# A nanobody interface on a Treponema [2Fe-2S]-binding domain

The surface that the nanobody covers on this Treponema [2Fe-2S]-binding domain-containing protein combines short strands, helices and loops, with leucine, isoleucine, valine and proline lying among charged residues. All structures and effects described here come from computational prediction, and none is measured.

Target sequence: MRIPLKINHKSVTVDCEPDSTLASVLRGLKLFSVKDGCTDGFCGSSTVLLDDKPVPSCLIPVSAVKDRSIVTLEYFMQSDSYADIAQAFEKNGIKLCGFCDAGRIFAAKEIIELNQRPDKKMITELLRTFSCPCTEDESLVKGIIAAADIRRKRLGNRYGLR

Starting nanobody: QVQLQESGGGLVQAGGSLRLSCAASRSIDDITVLNWYRQPPGMQRELVATIVNGEIPLYADSVKGRFTISRDRARNTVYLQMNSLKPEDTGVYYCNAIIWDRSRRRYVSYWGQGTQVTVSS

Predicted starting complex, target first:
């Protein structure tokens, strides 16, 4: 079957089997930031943005996302938001293991864009929705708080706010 | 173990409405992806609607604008509201839930037994 969608802001049509997952299609397009960890319980490793919302692409039928916008880490890594998160994670000793990176980064993105000053309780509750070992690390909470601070300062400087 | 029970099917005339229910034996907040599928007579099962993270509804082209997926947390139930029904909507409707299983440390897919929808002209 042929499914039109937008991947990293480029219109593509994918030819796939009816039972293909979004993750398998994205990996077939050489978007290797998407890891296929669902059978091993690492569905956070398959996280992408679906219309700007983090979703586990290994659990989503590709036919369900016809005409939708998908962003992978390859594209997101070029953004200011990624730079804020990466800096915060580095300063707080959060190791990007090469397998769970998308899950951690996109969870952080979601939280800091919705909450200028997220606290530990809020972050812990939001991370639970990802249901993945990648997001169970207590140090991730500190990294997300720091990422929110870095983002807030960057946006304040750009608009003259402090 | 999670049990899913569909209900709300039946016979309805074209242009009518039905609301399907998928009642879960545990909190629907644990469901990462819930799908509604249908199997028309003599045809393969096809995706109808999906809700991702309880927030993002996605629909097949054939049902967009007519069907709405929603949740009731208090009743642990996911609904499929089906309006402007057509004879081609006839089939067995299944809910499918994908839930994190902490003891197995993996996602597990659960299926209901199905509910018959028949749309007469």
């Amino acid at each position: 079957m042929r499914i039109p969608l937008k991947i990293n802001h480029k219109s593509v049509t994918v030819d796939c089997e009816p039972d293909s997952t979004l993750a398998s299609v994205l990996r077939g397009l050489k978007l290797f930031s998407v890891k296929d960890g669902c059978t091993d319980g690492f569905c956070g490793s398959s996280t992408v943005l679906l219309d700007d919302k983090p979703v586990p692409s290994c659990l989503i039928p590709v036919s369900a996302v016809k005409d939708r916008s998908i962003v992978t880490l390859e594209y997101f890594m070029q953004s200011d938001s990624y730079a804020d998160i990466a800096q915060a994670f580095e300063k707080n000793g959060i190791k990007l293991c090469g397998f769970c990176d998308a899950g951690r980064i996109f969870a952080a993105k979601e939280i800091i864009e919705l909450n200028q000053r997220p606290d530990k309780k809020m972050i812990t509750e939001l991370l639970r929705t990802f249901s993945c070992p990648c997001t169970e690390d207590e140090s991730l909470v500190k990294g997300i708080i720091a990422a929110a601070d870095i983002r807030r300062k960057r946006l304040g400087n750009r608009y003259g706010l402090r | 173990q999670v049990q899913l029970q569909e209900s709300g099917g039946g016979l309805v005339q074209a242009g009518g409405s039905l609301r399907l229910s998928c009642a879960a034996s545990r909190s629907i907040d644990d469901i990462t992806v819930l799908n509604w599928y249908r199997q028309p007579p003599g045809m393969q099962r096809e995706l109808v609607a999906t809700i991702v993270n309880g927030e993002i509804p996605l629909y097949a082209d054939s049902v967009k604008g007519r069907f709405t997926i929603s949740r009731d947390r208090a009743r642990n139930t996911v609904y499929l509201q089906m309006n402007s029904l057509k004879p081609e909507d006839t089939g067995v409707y299944y809910c499918n839930a994908i839930i994190w299983d902490r003891s197995r440390r993996r996602y597990v897919s659960y299926w209901g037994q199905g509910t018959q929808v028949t749309v007469s002209s």

Residues are numbered sequentially along each chain, without an antibody numbering scheme. Each design makes substitutions in the nanobody's parent sequence, the best found up to that point, which is replaced only when stated.

## The patch around the target's Leu59

The first design is N35V + L58E + I98Y. Asn35 grazes the target's Pro61, Leu58 rests against its Leu50, Ala64 and Arg68, and Ile98 meets its Leu59. The combination is likely a setback. No reliable binding mode emerges; a carboxylate may suit the largely nonpolar surroundings of Leu58 poorly, though the other substitutions could be responsible.

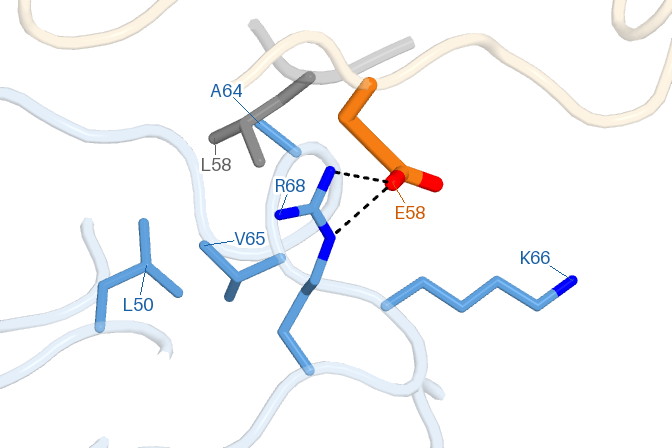
L58E near the target's Leu50, Ala64 and Arg68, with the old side chain gray, the new one orange and target residues blue. Each close-up shows one of several predicted models, with close polar atoms joined by dashes; the description keeps to bonds found in a majority of the models.

T32Y replaces a CDR1 threonine lying against the target's Leu59. With it applied, binding is presumably reduced. The nanobody cannot be placed with confidence, which suggests too little room for an aromatic ring.

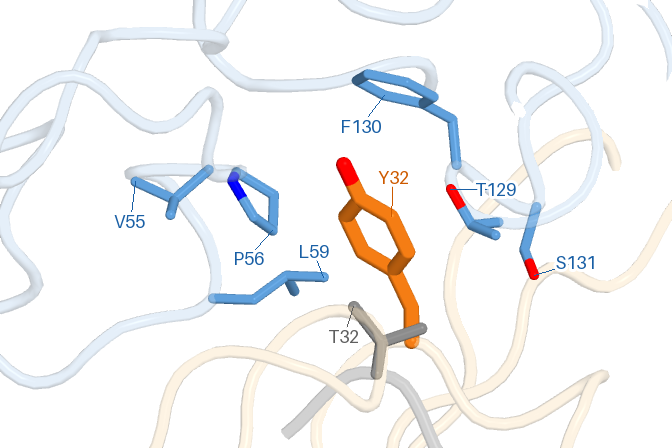
T32Y beside the target's Pro56, Leu59 and Ser131.

In I56M + R105K + Y107R, Ile56 initially contacts the target's Lys53, and Arg105 skims its Asp40 and Gly41. Tyr107 covers the target's Cys43 and Leu59 and hydrogen-bonds to its Ser131 backbone. In terms of predicted binding, this is a step backward. The complex becomes uncertain, plausibly because the tyrosine had the most contact to lose.

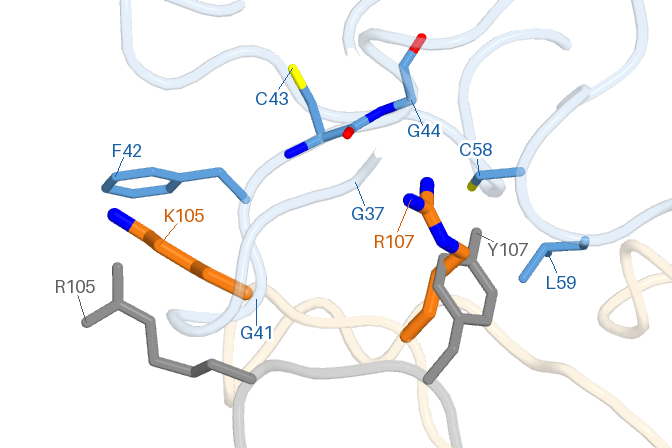
Y107R and R105K near the target's Gly41, Cys43 and Leu59.

V33F enlarges another CDR1 neighbor of the target's Leu59. It is likely a setback. No convincing pose is found, and since both side chains are hydrophobic, bulk is the probable difficulty.

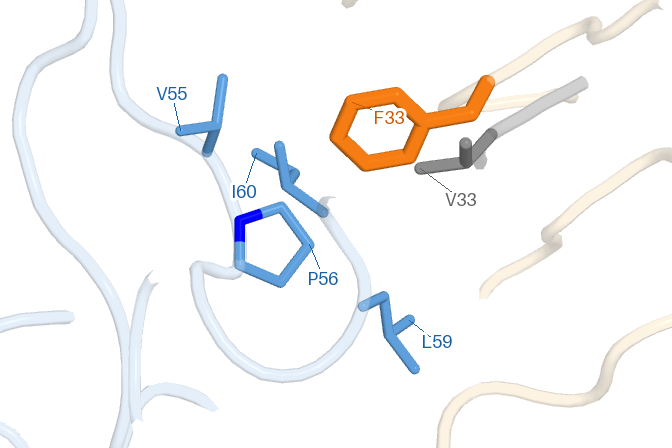
V33F beside the target's Leu59 and Ile60.

I98T + R105Y + R106V alters CDR3, where Ile98 contacts the target's Leu59 and the arginines brush its Thr39–Gly41 stretch. Binding is presumably maintained. Thr98 still meets that leucine, and Tyr105 and Val106 remain marginal, although the nanobody's Tyr107 loses its hydrogen bond to the target's Ser131. These positions appear to allow some variation.

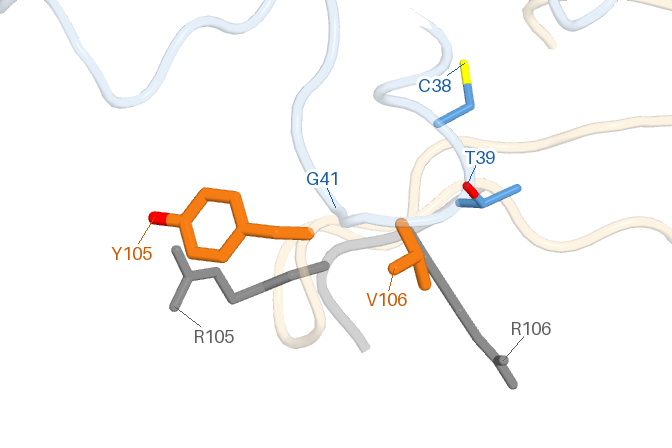
R105Y and R106V near the target's Cys38, Thr39 and Gly41.

## CDR2 and the flanking contacts

T32S + L58Q + W100L changes Thr32, on the target's Leu59; Leu58, on its Leu50, Ala64 and Arg68; and Trp100, on its Gly41 and Pro133. For predicted binding, this is a step back from the parent sequence. The pose is unresolved. Each replacement gives up nonpolar surface, so the losses may accumulate.

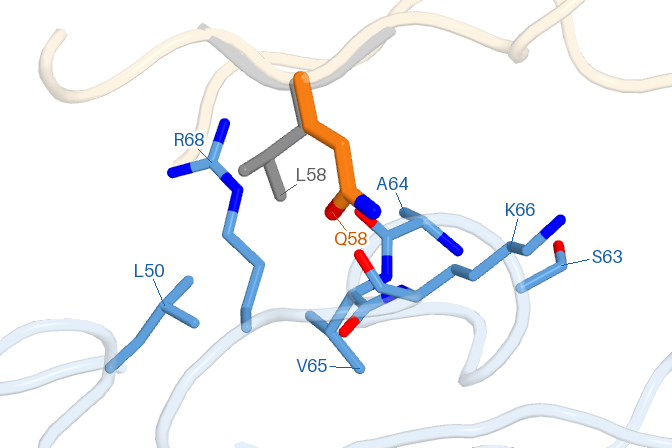
L58Q, overlaid on the parent's pose, near the target's Leu50, Ala64 and Arg68.

In V33P + N53H + R106P, Val33 starts against the target's Leu59, while Asn53 lightly touches its Pro54–Pro56 segment and Thr129, and Arg106 its Thr39 and Gly41. The set is likely a setback. No dependable complex results. Proline restricts the backbone and lacks an amide hydrogen, so either new proline might distort its loop.

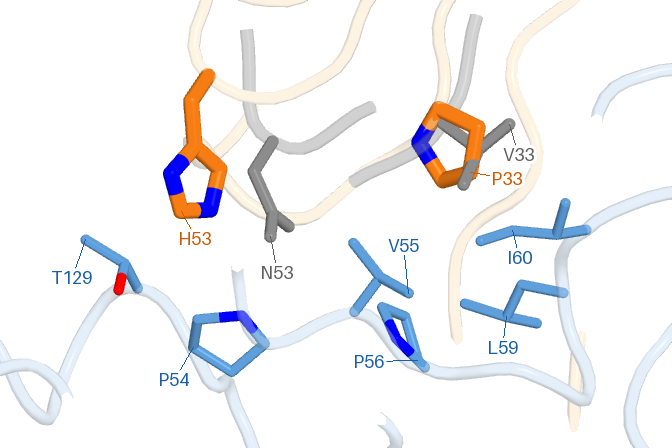
N53H and V33P, overlaid on the parent's pose, near the target's Pro54, Leu59 and Thr129.

V52L lengthens a side chain seated on the target's Val55 and Ile60. With this substitution, binding is presumably reduced. The prediction settles on no clear pose, hinting that shape matters here as well as hydrophobicity.

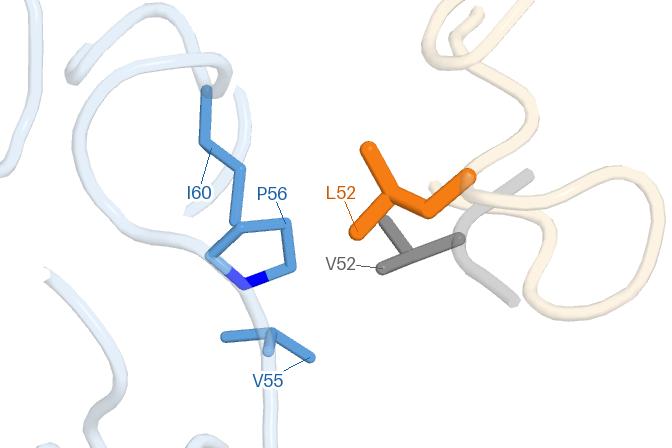
V52L beside the target's Val55, Pro56 and Ile60.

N53R + R102P changes Asn53, at the fringe of the target's Pro54–Pro56 segment and Thr129, and Arg102, which has no stable contact. In terms of predicted binding, the pair is an improvement and becomes the parent sequence. Arg53 forms a salt bridge with the target's Glu110, lies against its Phe130, and hydrogen-bonds to its Pro54 backbone and Thr129. Arginine's reach and charge offer an explanation, but Pro102, though still out of contact, could help by stiffening CDR3.

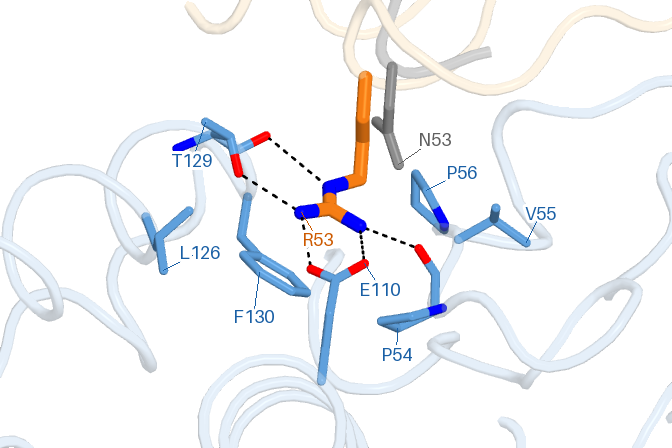
N53R among the target's Pro54, Glu110, Thr129 and Phe130.

V52I + R106V replaces Val52, on the target's Val55 and Ile60, and Arg106, now just reaching its Cys38. This is likely a wash. Ile52 adds the target's Pro56 to its contacts, while the nanobody's Pro57 loses a backbone hydrogen bond to the target's Arg68 and its Asp61 stops packing against the target's Lys66. Isoleucine shares valine's β-branching, which may explain why it is tolerated where leucine, in an earlier parent, is not.

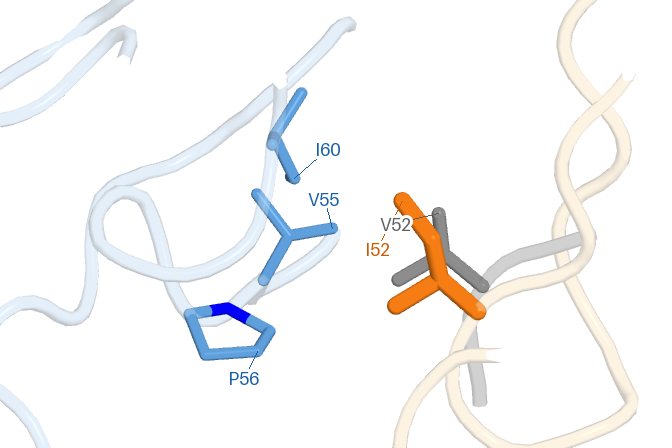
V52I beside the target's Val55, Pro56 and Ile60.

In I28V + I56L + I98D, Ile28 has no lasting contact, Ile56 meets the target's Lys53, and Ile98 its Leu59. Binding is presumably enhanced, and all three substitutions are carried forward. Leu56 moves onto the target's Leu50, Asp98 stays against its Leu59, and Val28 remains clear. The nanobody's Thr32, Leu58 and Trp100 gain contact with the target's Pro56, Arg68 and Cys43, respectively. Better overall seating is plausible, but the contacts do not explain why aspartate would suit a position beside leucine.

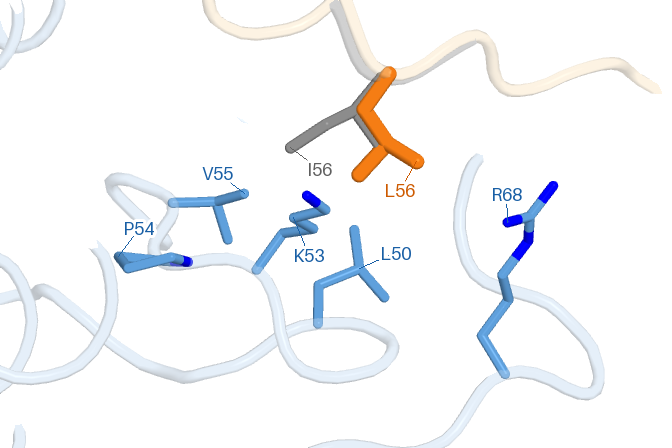
I56L near the target's Leu50 and Lys53.

T32L + R53T + L58W alters Thr32, on the target's Pro56, and Leu58, on its Leu50, Ala64 and Arg68. It also removes Arg53, which engages the target's Pro54, Glu110, Thr129 and Phe130. Predicted binding takes a large step backward. No credible pose remains: threonine cannot supply the salt bridge, and the two larger residues may crowd the interface.

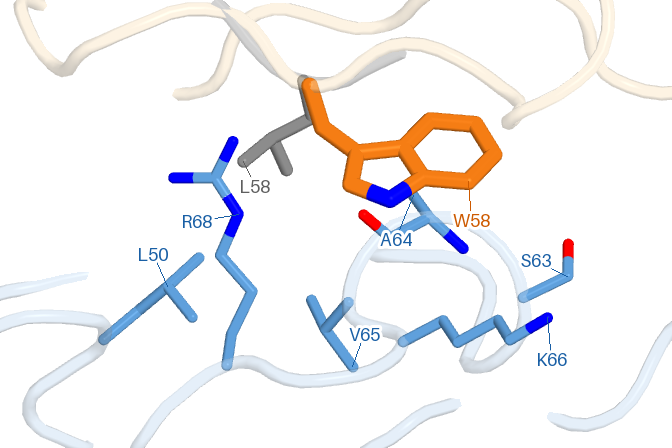
L58W, overlaid on the parent's pose, near the target's Leu50, Ala64 and Arg68.

## CDR3, CDR1 and the edge near the target's Glu110

D98I + P102R restores two starting residues, replacing Asp98, on the target's Leu59, and Pro102, which lacks a steady partner. It is likely a major setback. Ile98 keeps the leucine contact, and Arg102 forms a salt bridge with the target's Glu136 but approaches its like-charged Arg128. The packing just gained by the nanobody's Thr32, Leu58 and Trp100 disappears, despite new contacts around the target's Thr129–Ser131. At least one of the replaced residues may therefore support the parent's seating.

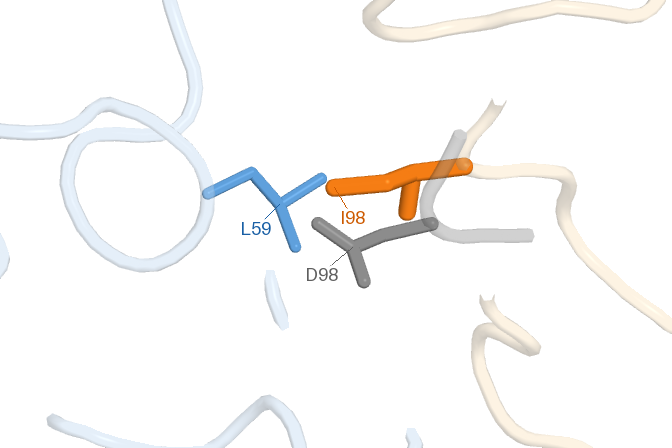
D98I beside the target's Leu59.

E55R reverses the charge of a CDR2 glutamate lying close to the target's Glu110. With it applied, binding is presumably enhanced, and it joins the parent sequence. Arg55 lies along the target's Lys53, Pro54 and Val55, taking over both the Glu110 salt bridge and the Pro54 backbone hydrogen bond from the nanobody's Arg53, which also loses its bond to the target's Thr129. The nanobody's Asn35 and Leu47 settle against the target's Pro61 and Ser63, respectively. This substitution stands alone, and exchanging repulsion for attraction probably explains the gain.

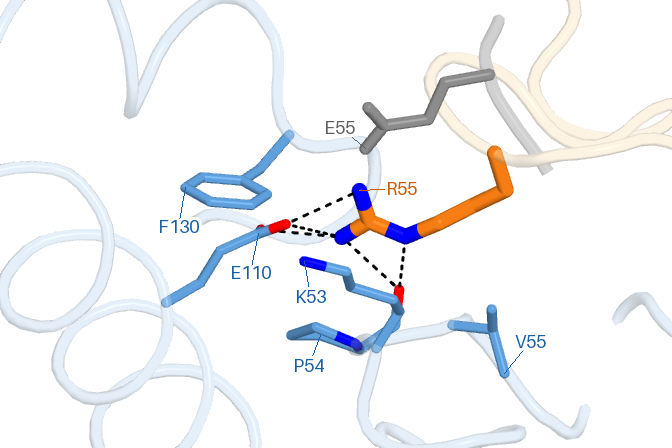
E55R among the target's Lys53, Pro54, Val55 and Glu110.

N35F replaces the asparagine now resting on the target's Pro61. In terms of predicted binding, it falls far behind the parent sequence. Phe35 retains that contact, but the pose shifts. The nanobody's Leu47 leaves the target's Pro61 and Ser63, and its Thr32 leaves the target's Pro56, even as its Arg53 regains the salt bridge. The ring seems to wedge the nanobody out of position.

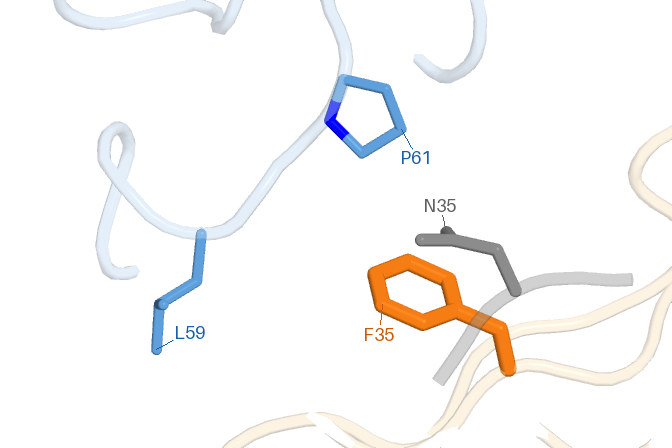
N35F beside the target's Leu59 and Pro61.

R55S + D98I removes Arg55, with its bonds to the target's Pro54 and Glu110, and Asp98, now only grazing the target's Leu59. The pair is likely a severe setback. The binding mode is unresolved. Serine is short and uncharged, but the concurrent D98I prevents attributing the loss to it alone.

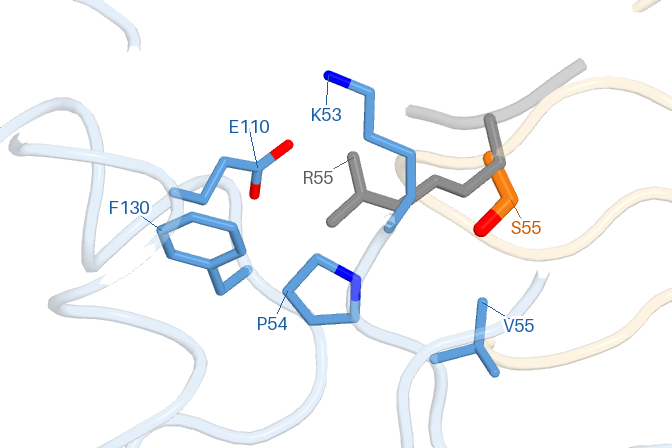
R55S, overlaid on the parent's pose, near the target's Pro54 and Glu110.

V28I + D98I + P102R reverts Val28 and Pro102, neither in steady contact, and Asp98, at the margin of the target's Leu59. Binding is presumably much reduced. No trustworthy pose is obtained even with Arg55 intact. Direct contacts do not account for this, and an effect on loop conformation is possible.

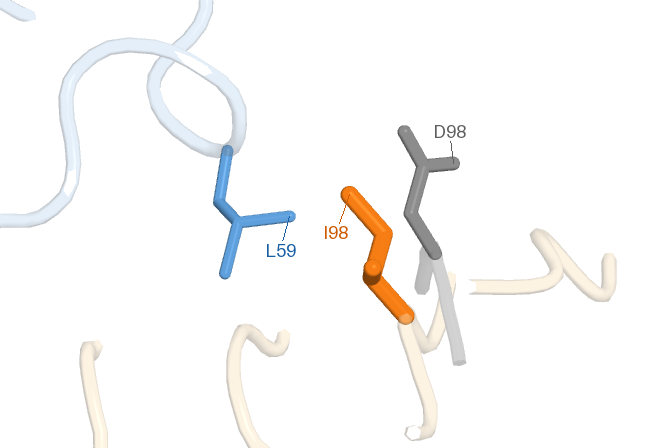
D98I next to the target's Leu59.

V33P + R55K + Y107R changes Val33, on the target's Leu59; Arg55, bonded to its Pro54 and Glu110; and Tyr107, which covers its Cys43 and Leu59 and bonds to its Gly41 backbone. For predicted binding, this is a long step backward. The complex is again uncertain. Lysine preserves the charge but lacks arginine's flat guanidinium group, and both other substitutions appear in earlier losing designs, so the cause remains open.

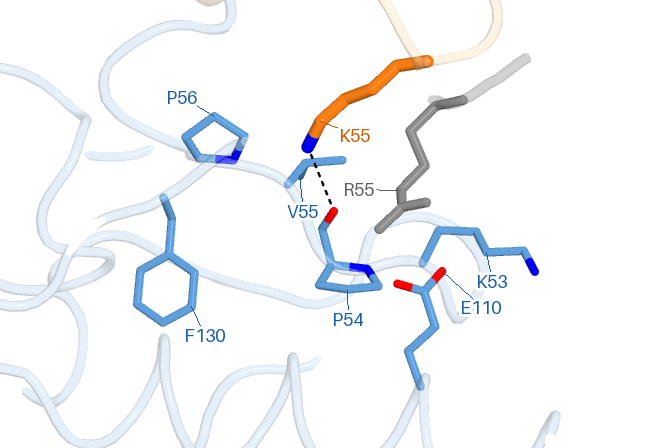
R55K near the target's Pro54, Val55 and Glu110.

## The interface as a whole

The best design carries I28V + N53R + E55R + I56L + I98D + R102P. It is predicted to bind far better than the starting nanobody, with a confidently modelled interface.

Final nanobody: QVQLQESGGGLVQAGGSLRLSCAASRSVDDITVLNWYRQPPGMQRELVATIVRGRLPLYADSVKGRFTISRDRARNTVYLQMNSLKPEDTGVYYCNADIWDPSRRRYVSYWGQGTQVTVSS

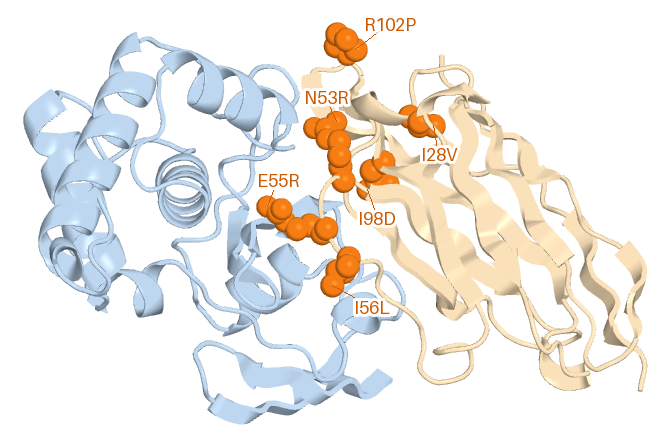
The final complex, with the target pale blue, the nanobody pale orange and side chains that differ from the start shown as orange spheres.

The predictions favor close packing over the target's Pro56 and Leu59–Pro61, using compact side chains at nanobody positions 32, 33 and 35 and valine or isoleucine at 52. Aromatic rings at 32, 33 or 35, and leucine at 52, are each disfavored on their own. The nanobody's Leu47 also packs here, Leu58 covers the target's Leu50 and Ala64, and Trp100 and Tyr107 meet the target's Asp40–Cys43 loop. Retaining these last three is prudent, although they are only ever replaced alongside other residues.

Near the target's Glu110 and Pro54 backbone, the predictions favor a long, positive hydrogen-bond donor. Arginine in place of glutamate at nanobody position 55 has the clearest support, while Arg53 ends up bonded to the target's Phe130 backbone. In CDR3, positions 105 and 106 appear more permissive, but Asp98 and Pro102 are best kept despite their scant contact: every design that restores Ile98, always with other substitutions, is predicted to bind far worse.